Side-chain changes in a minibinder against a carboxymuconolactone decarboxylase family protein

The target, from a Verrucomicrobiota bacterium, has the sequence: MEQSKVNQLLGPALKSLYDIEGHLRKTTLEPALRELIKLRVSQINGCAYCIIYHRRDALKLGVAERRIHLLNAWREASESEYSERERAALAWAEAVTLISQHHLPDDVYAEAGRVFSEQELVDLNLAVMSINSWNRLSIAFRYEPERD

The starting binder, of 93 residues, has the sequence: MKKMNKEERKEVVKALKEAIPAITDNEDAREFMLDTIKTYILKGESTFFGLPVLLFLIHGSKYLAEKTDDPEAKARYLRYAALGEEYLKRRNN

The predicted pose of the binder on its target:
Amino acid sequence: MEQSKVNQLLGPALKSLYDIEGHLRKTTLEPALRELIKLRVSQINGCAYCIIYHRRDALKLGVAERRIHLLNAWREASESEYSERERAALAWAEAVTLISQHHLPDDVYAEAGRVFSEQELVDLNLAVMSINSWNRLSIAFRYEPERD
Amino acid sequence: MKKMNKEERKEVVKALKEAIPAITDNEDAREFMLDTIKTYILKGESTFFGLPVLLFLIHGSKYLAEKTDDPEAKARYLRYAALGEEYLKRRNN
């Protein structure tokens, strides 16, 4: 189904997803961190449409191409590639995205709690929920990127 | 005919900026949407939210035009939608 038709049929319901984006922009979670989360979650879910756009958005925010290239291997990559905050967020994002496999492991929760405030942890979880929702919408209706 | 020039793109953004408060009362969402259409339309940059937000504003404007009994408001909402649609046609050409 064409993206324009999906948008037409969902109509006002999409407002809630944009309200979430508006909130996330105002959080203390760095824009680059939020884009790395979006990109990593999109890789796990296999959303090609989302990967193309979030790679561009990350580059515009100054995320180095090397860090984007290594992202699917962030656990193996040197700690100089991803900060403590970024590693804790990526672990959280993977666990929540794959929640039916292992839920939220205690060590992932503990590390996130050490690195993020309670407010930031809830906002991080909302960011992960949001990107998963956008991935599901884009994959289910087979969105294609703009020709350019 | 082909791509819109900068003045034409400014007019589209101005119209959609006027549509945003009628579609949502959430101020953070309003700022997000406005920044998104400025990036997508004025700067011409393809971002993840550019096309989705533009489509949401086009369809939201059409919805408002359908629901209003005020002929002047109806004409304004239809104009907002038409400008957004014209931009998409000329962007993809």

The site is mostly helical. It includes a stretch of the target from Gln3 to Lys26, a patch formed by Tyr49, Cys50, Tyr53, His54 and Trp134, and the loop from Tyr143 to Asp148. The binder meets it mainly with its second and third helices and the loop between them. All structures and effects on binding described here are computed, not measured. Each round alters the parent, meaning the best design so far, and is compared with it.

Round 1 changes Asp28 to Glu and Leu55 to Arg, and the predicted effect is strongly negative. In the parent, Asp28 rests against target Gly22 and Lys26, while Leu55 lies on target Gln3, Ser4 and Asn7. The variant cannot be placed reliably, so its contacts are unknown. Replacing a compact hydrophobic group with a long cation is the more drastic change, but either could be responsible.

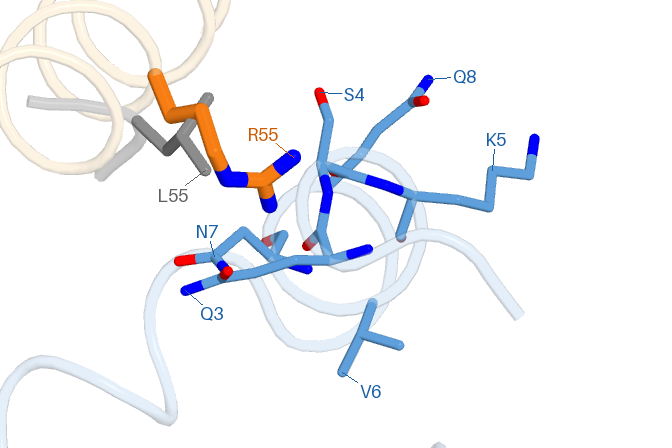
Leu55 to Arg, overlaid on the parent's pose near target Gln3, Ser4 and Asn7, with the old side chain gray, the new one orange and target residues blue. In every panel, a dashed line is a polar contact in that particular model; the text goes by what most predictions agree on, which may be fewer bonds.

Round 2 changes Ile23 to Gln, Phe32 to Arg and Phe49 to Leu. The calculation heavily disfavors the variant and finds no dependable binding arrangement. Ile23 only grazes target Lys15 in the parent, but both phenylalanines pack against target Tyr18 and Glu21, with Phe32 also reaching Arg25 and Phe49 reaching Trp134. Losing both rings probably undermines this cluster, and an arginine at 32 might also be repelled by target Arg25.

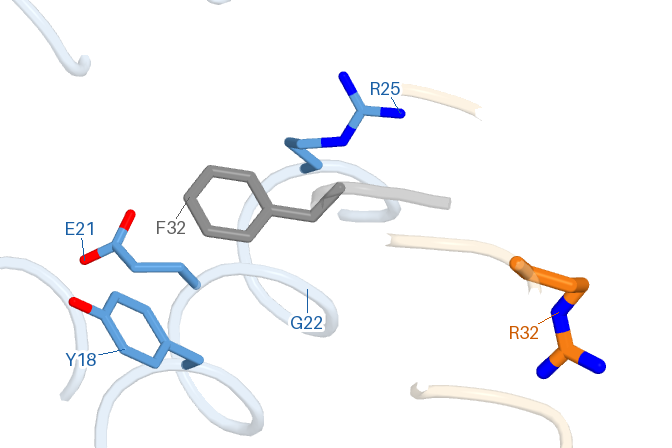
Phe32 to Arg, superimposed on the parent's pose beside target Tyr18, Glu21, Gly22 and Arg25.

In round 3, Val53 to Ile and Leu55 to Met give a design that is predicted to bind worse. Both residues, in the binder's third helix, keep their partners: target Tyr18 for position 53, and target Gln3, Ser4 and Asn7 for position 55. The contacts therefore do not explain the loss, although a bulkier or more flexible side chain may fit the same space less well.

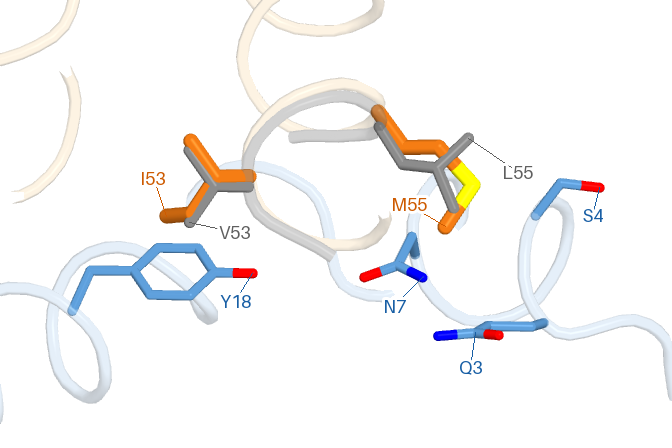
Leu55 to Met and Val53 to Ile, with target Gln3, Ser4, Asn7 and Tyr18.

Round 4 changes Glu11 to Ala and Leu51 to Met, leaving the score essentially level. Position 11, in the binder's first helix, has no lasting contact with the target in either form. At 51, methionine lies against target Glu146, where leucine lay against Gln3, an apparently even exchange.

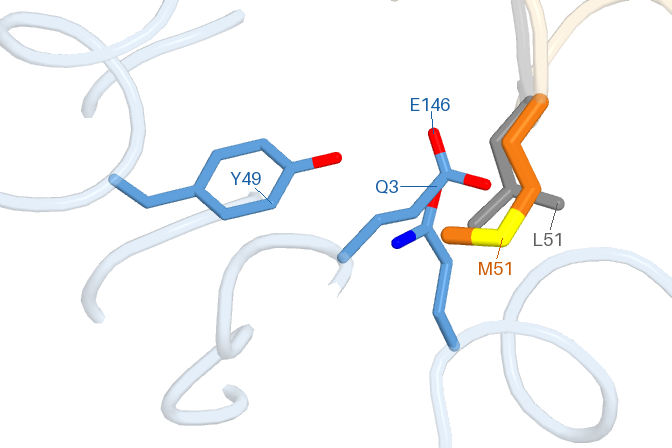
Leu51 to Met among target Gln3, Tyr49 and Glu146.

With Asn26 to Thr and Val53 to Ile in round 5, the modelled interface deteriorates. The binder's loop residue 26 largely withdraws from target Asp19, while the neighbouring Asp25 gains a salt bridge to target Lys15. Ile53 again sits on target Tyr18. Both variants carrying Ile53 fall behind, which suggests that its extra carbon is unwelcome, though it is never tested alone.

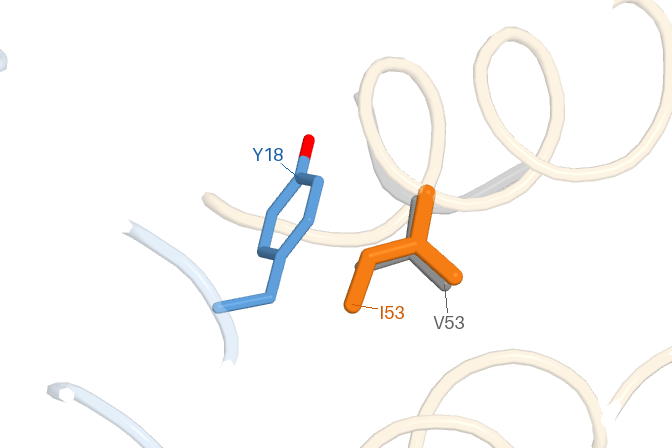
Val53 to Ile next to target Tyr18.

Round 6 changes Ser46 to Lys and Asn92 to Phe, and the predicted effect is positive. Ser46, in the loop before the binder's third helix, only brushes the target. Lysine is long enough to lie along target Arg56 and Glu146, hydrogen-bond to the backbone of Arg147 and form a salt bridge with Asp148. In the binder's last helix, Phe92 packs against target Glu146, which asparagine scarcely reached, and Arg91 adds packing there too. Binder His59 loses its bond to the backbone of target Ser4. A firmer hold on the target's acidic loop is the likely benefit, though the two changes cannot be separated. This variant becomes the parent.

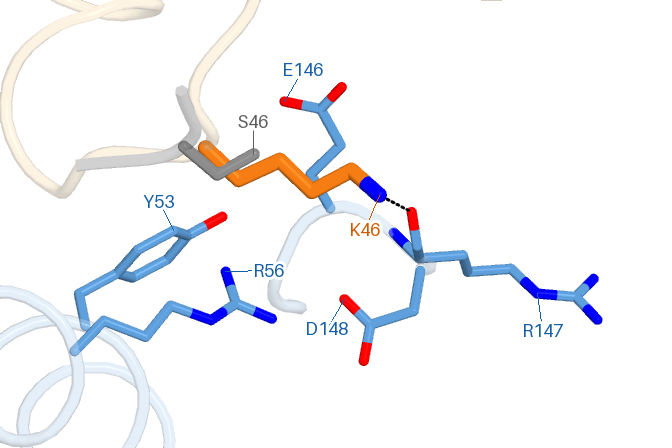
Ser46 to Lys with target Tyr53, Arg56, Glu146, Arg147 and Asp148.

Round 7, Asp35 to Ile with Leu51 to Ile, is far inferior by the score and yields no trustworthy model of the complex. In the parent, Asp35 in the second helix forms a salt bridge with target Arg25, which isoleucine cannot do, and Leu51 touches target Gln3. The lost charge pair is a plausible cause, but branching close to the helical backbone at 51 could also matter.

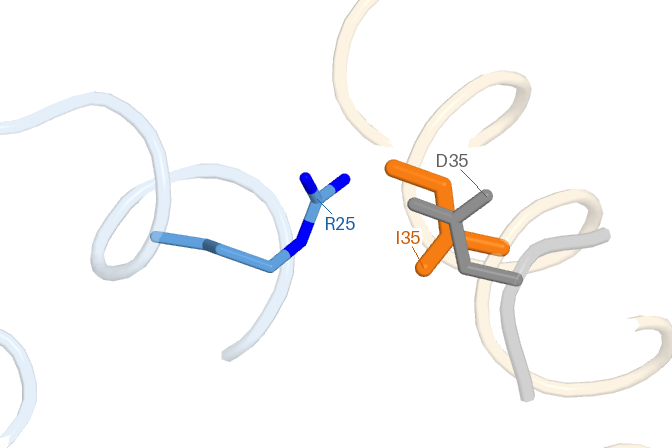
Asp35 to Ile opposite target Arg25.

In round 8, Pro52 to Gln and Ala82 to Ser make no appreciable difference to the prediction. Gln52 keeps the backbone hydrogen bond to target Tyr18 and extends to target Trp134, while position 82 stays out of contact. Binder His59 also recovers hydrogen bonding to target Ser4. Added contacts evidently need not improve a design, and the parent is retained.

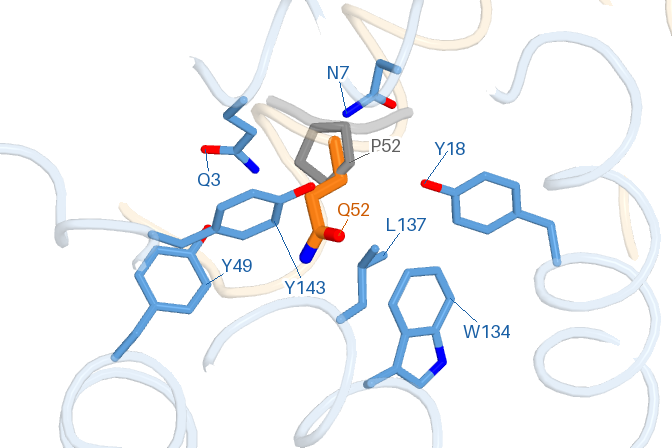
Pro52 to Gln surrounded by target residues including Gln3, Tyr18, Tyr49 and Trp134.

Round 9 combines Phe32 to Leu, Phe49 to Val and Pro52 to Gln, and the variant is predicted to bind much worse. Leu32 retains the target partners of the phenylalanine and adds Gly22. Val49, however, loses target Glu21 and Trp134 and hardly reaches Tyr18. New hydrogen bonds from Gln52 to target Gln3 and Tyr49 do not compensate. Since Gln52 was tolerated in round 8, the missing rings are the likelier cause, with the clearer loss of packing at 49.

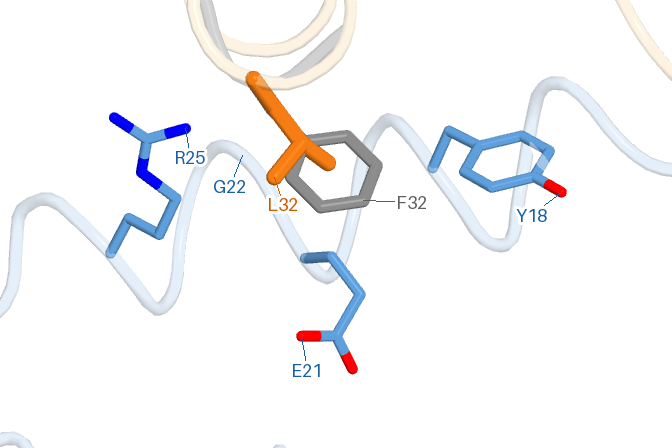
Phe32 to Leu against target Tyr18, Glu21, Gly22 and Arg25.

Round 10 changes Phe48 to Leu and Arg91 to Met, and the modelled interface deteriorates sharply. Phe48 reaches from the binder's loop into the target patch of Tyr49, Cys50, Tyr53, His54 and Trp134, and the smaller leucine lets go of Cys50 and Trp134. Met91 gives up the arginine's salt bridge and packing with target Glu146, and binder Lys46 loses its pairing with target Asp148. Both aromatic packing and charge pairing suffer, so the cost may be shared.

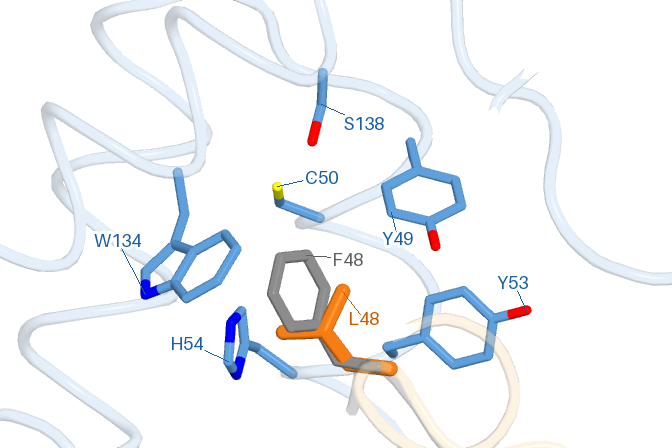
Phe48 to Leu within target Tyr49, Cys50, Tyr53, His54, Trp134 and Ser138.

Asn26 to Arg and Phe48 to Leu, in round 11, are strongly disfavored by the calculation. The variant's position on the target is too uncertain to assign contacts. Asn26 lies against target Asp19 in the parent, and any attraction an arginine might have for that acid does not rescue the design. A second large loss with Leu48, now with Arg91 intact, adds to the suspicion that the aromatic patch needs the ring.

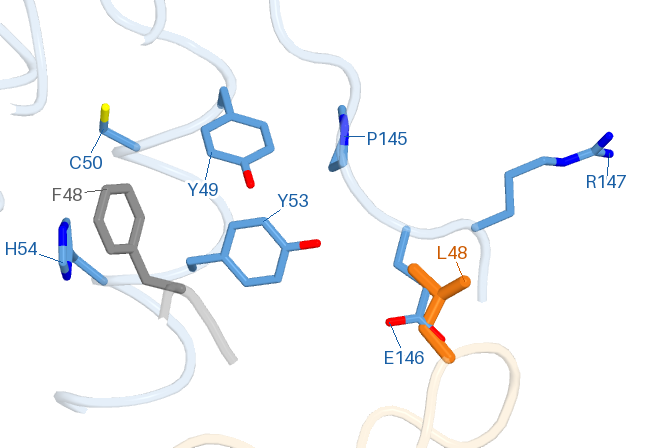
Phe48 to Leu, placed on the parent's pose near target Tyr49, Cys50, Tyr53, His54 and Glu146.

Round 12 changes Met33 to Leu, Leu51 to Arg and Pro52 to Gln, and the modelled interface improves. Leu33 preserves the packing on target Tyr18. Arg51 turns a simple contact with target Gln3 into a hydrogen bond, bonds to the backbone of target Glu144 and lies against Glu146, placing a positive charge beside the acidic loop. Gln52 trades the backbone bond to target Tyr18 for packing on Trp134. Binder Thr24, Tyr40 and His59 also gain contacts, with target Lys15, Glu146 and Ser4 respectively. The gain belongs to the combination, and all three changes pass into the new parent.

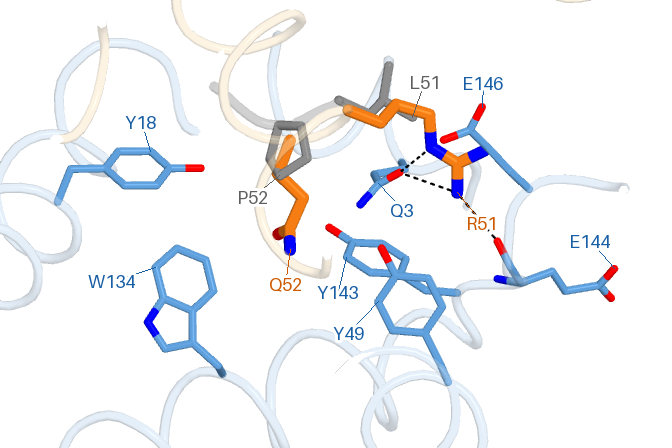
Pro52 to Gln and Leu51 to Arg with target Gln3, Tyr18, Trp134, Glu144 and Glu146.

Round 13, Thr39 to Ile with Ala75 to Glu, is neutral by the score. These positions, in the binder's second and fourth helices, have no persistent target contact before or after, which is consistent with the result.

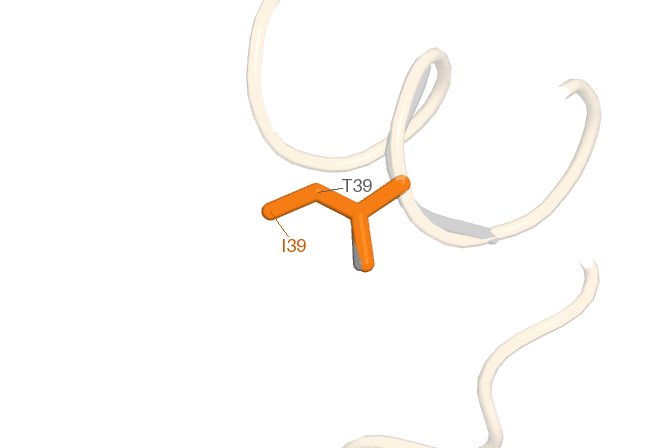
Thr39 to Ile, with no target residue near enough to be drawn.

For Gly60 to Met and Ala75 to Glu in round 14, predicted binding is about the same. Met60 extends from the third helix to target Gly11 and Pro12, which glycine did not engage, and Glu75 remains clear of the target. Binder Gln52 and Phe56 gain backbone hydrogen bonds with target Asn7, but Gln52 leaves target Trp134. The gains may be too small to count or may be offset by that loss.

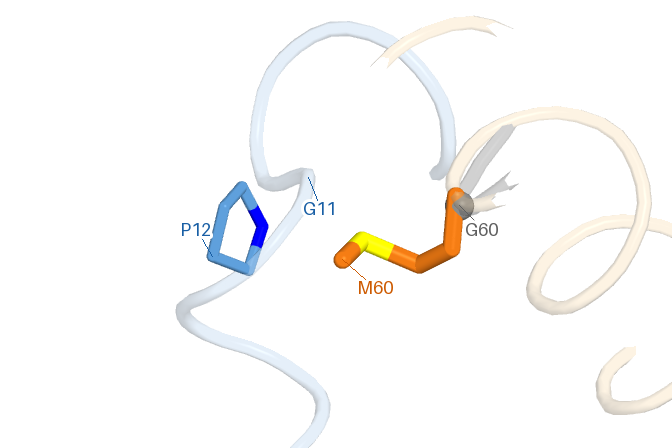
Gly60 to Met beside target Gly11 and Pro12.

Round 15 changes Ala22 to Val and Ile41 to Val, and the calculation shows no clear preference. Neither position holds a contact with the target in either form, and these modest changes in size within the binder's first two helices appear to be accommodated.

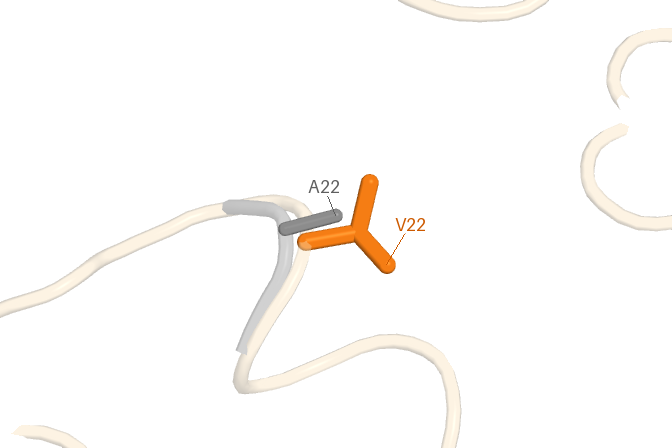
Ala22 to Val, shown without target residues because none lies close enough.

In round 16, Pro21 to Lys, Gly60 to Met and Pro71 to Glu together have a negligible predicted effect. Both former proline positions stay off the interface. Met60 touches target Pro12 and the backbone bonds with target Asn7 reappear, while binder Asn26, Leu55 and His59 lose contacts with target Asp19, Gln3 and Ser4 respectively. The interface seems to shift without strengthening.

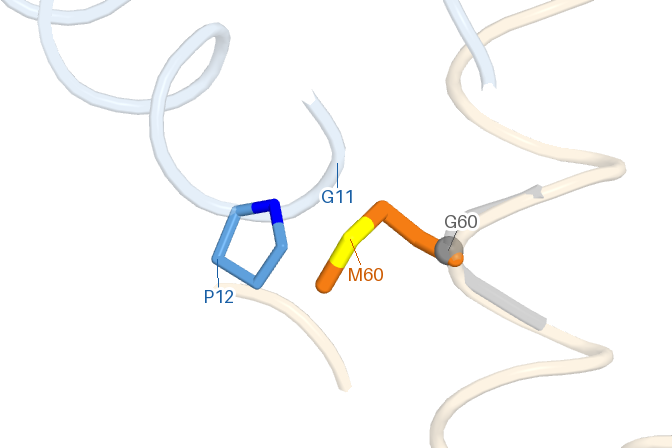
Gly60 to Met near target Gly11 and Pro12.

Round 17 changes Arg51 to Leu, Gly60 to Met and Ala75 to Glu, and is on a par with the parent by the score. Leu51 loses the arginine's hydrogen bonds and its packing on target Glu146, keeping only a faint contact with Gln3. Met60 again meets target Pro12, and Glu75 meets no target residue. This variant differs from that of round 14 only at 51, and both match the parent. Arg51 thus appears dispensable in this setting, a reason not to credit it alone for round 12.

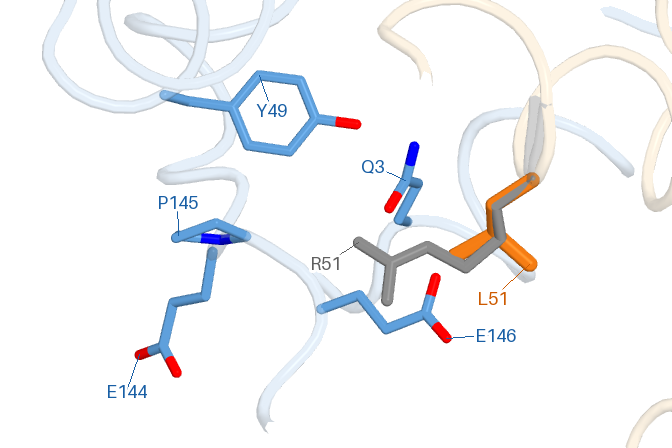
Arg51 to Leu with target Gln3, Tyr49, Glu144, Pro145 and Glu146.

Round 18 changes Leu33 to Trp, Phe48 to Met and His59 to Asn, with a large negative predicted effect. Trp33 still lies on target Tyr18, despite its bulk. Met48 keeps target Tyr53, His54 and Trp134 but loses Cys50, and meets Tyr49 through a backbone hydrogen bond in place of packing. The shorter Asn59 releases target Ser4 and Asn7 and only skims Gln8. Binder Tyr40 also parts from target Glu146. Any of the changes may contribute, but the result fits the other losses seen on replacing Phe48.

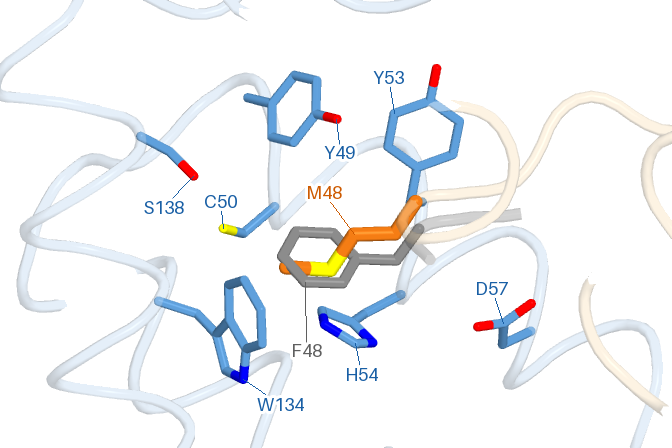
Phe48 to Met among target Tyr49, Cys50, Tyr53, His54 and Trp134.

The best design overall is that of round 12, which carries Met33 to Leu, Ser46 to Lys, Leu51 to Arg, Pro52 to Gln and Asn92 to Phe. It is predicted to bind better than the starting design, and its interface is modelled with confidence.

Its sequence is: MKKMNKEERKEVVKALKEAIPAITDNEDAREFLLDTIKTYILKGEKTFFGRQVLLFLIHGSKYLAEKTDDPEAKARYLRYAALGEEYLKRRFN

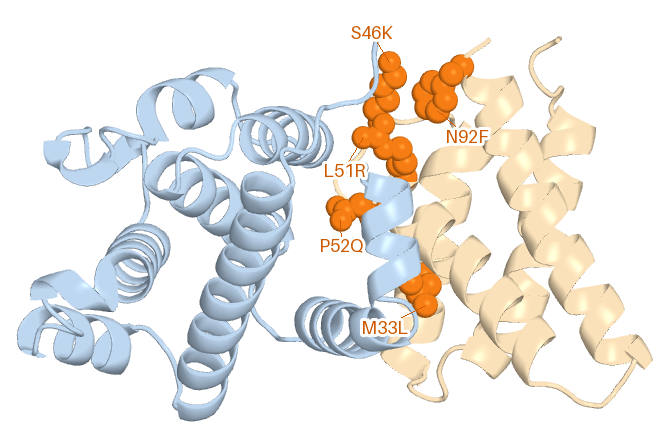
The whole final complex, with the target pale blue, the binder pale orange and side chains that differ from the start as orange spheres.

The predictions favor a binder with an aromatic centre: Phe48 in the target patch around Tyr49, Tyr53 and Trp134, and Phe32 and Phe49 against target Tyr18 and Glu21. Every variant replacing one of these falls far behind, although always alongside other changes. Around them, the favored design has aliphatic residues of moderate size, with Leu33 and Val53 on target Tyr18 and Leu55 on the target's first helix, where His59 also rests. Binder Phe56 packs on target Leu14, Lys15 and Tyr18 but is never varied.

At the edges, the predictions favor complementary charge: binder Asp35 opposite target Arg25, and binder Lys46 and Arg91 paired with target Asp148 and Glu146, introduced or retained alongside Phe92. Positions 51, 52 and 60 allow some choice, and the changes tried away from the interface bring no evident gain. They argue against removing the central rings, enlarging Val53, replacing Leu55 or stripping the charges at 35 and 91, and they give little reason to add a contact merely because a longer side chain can reach the target.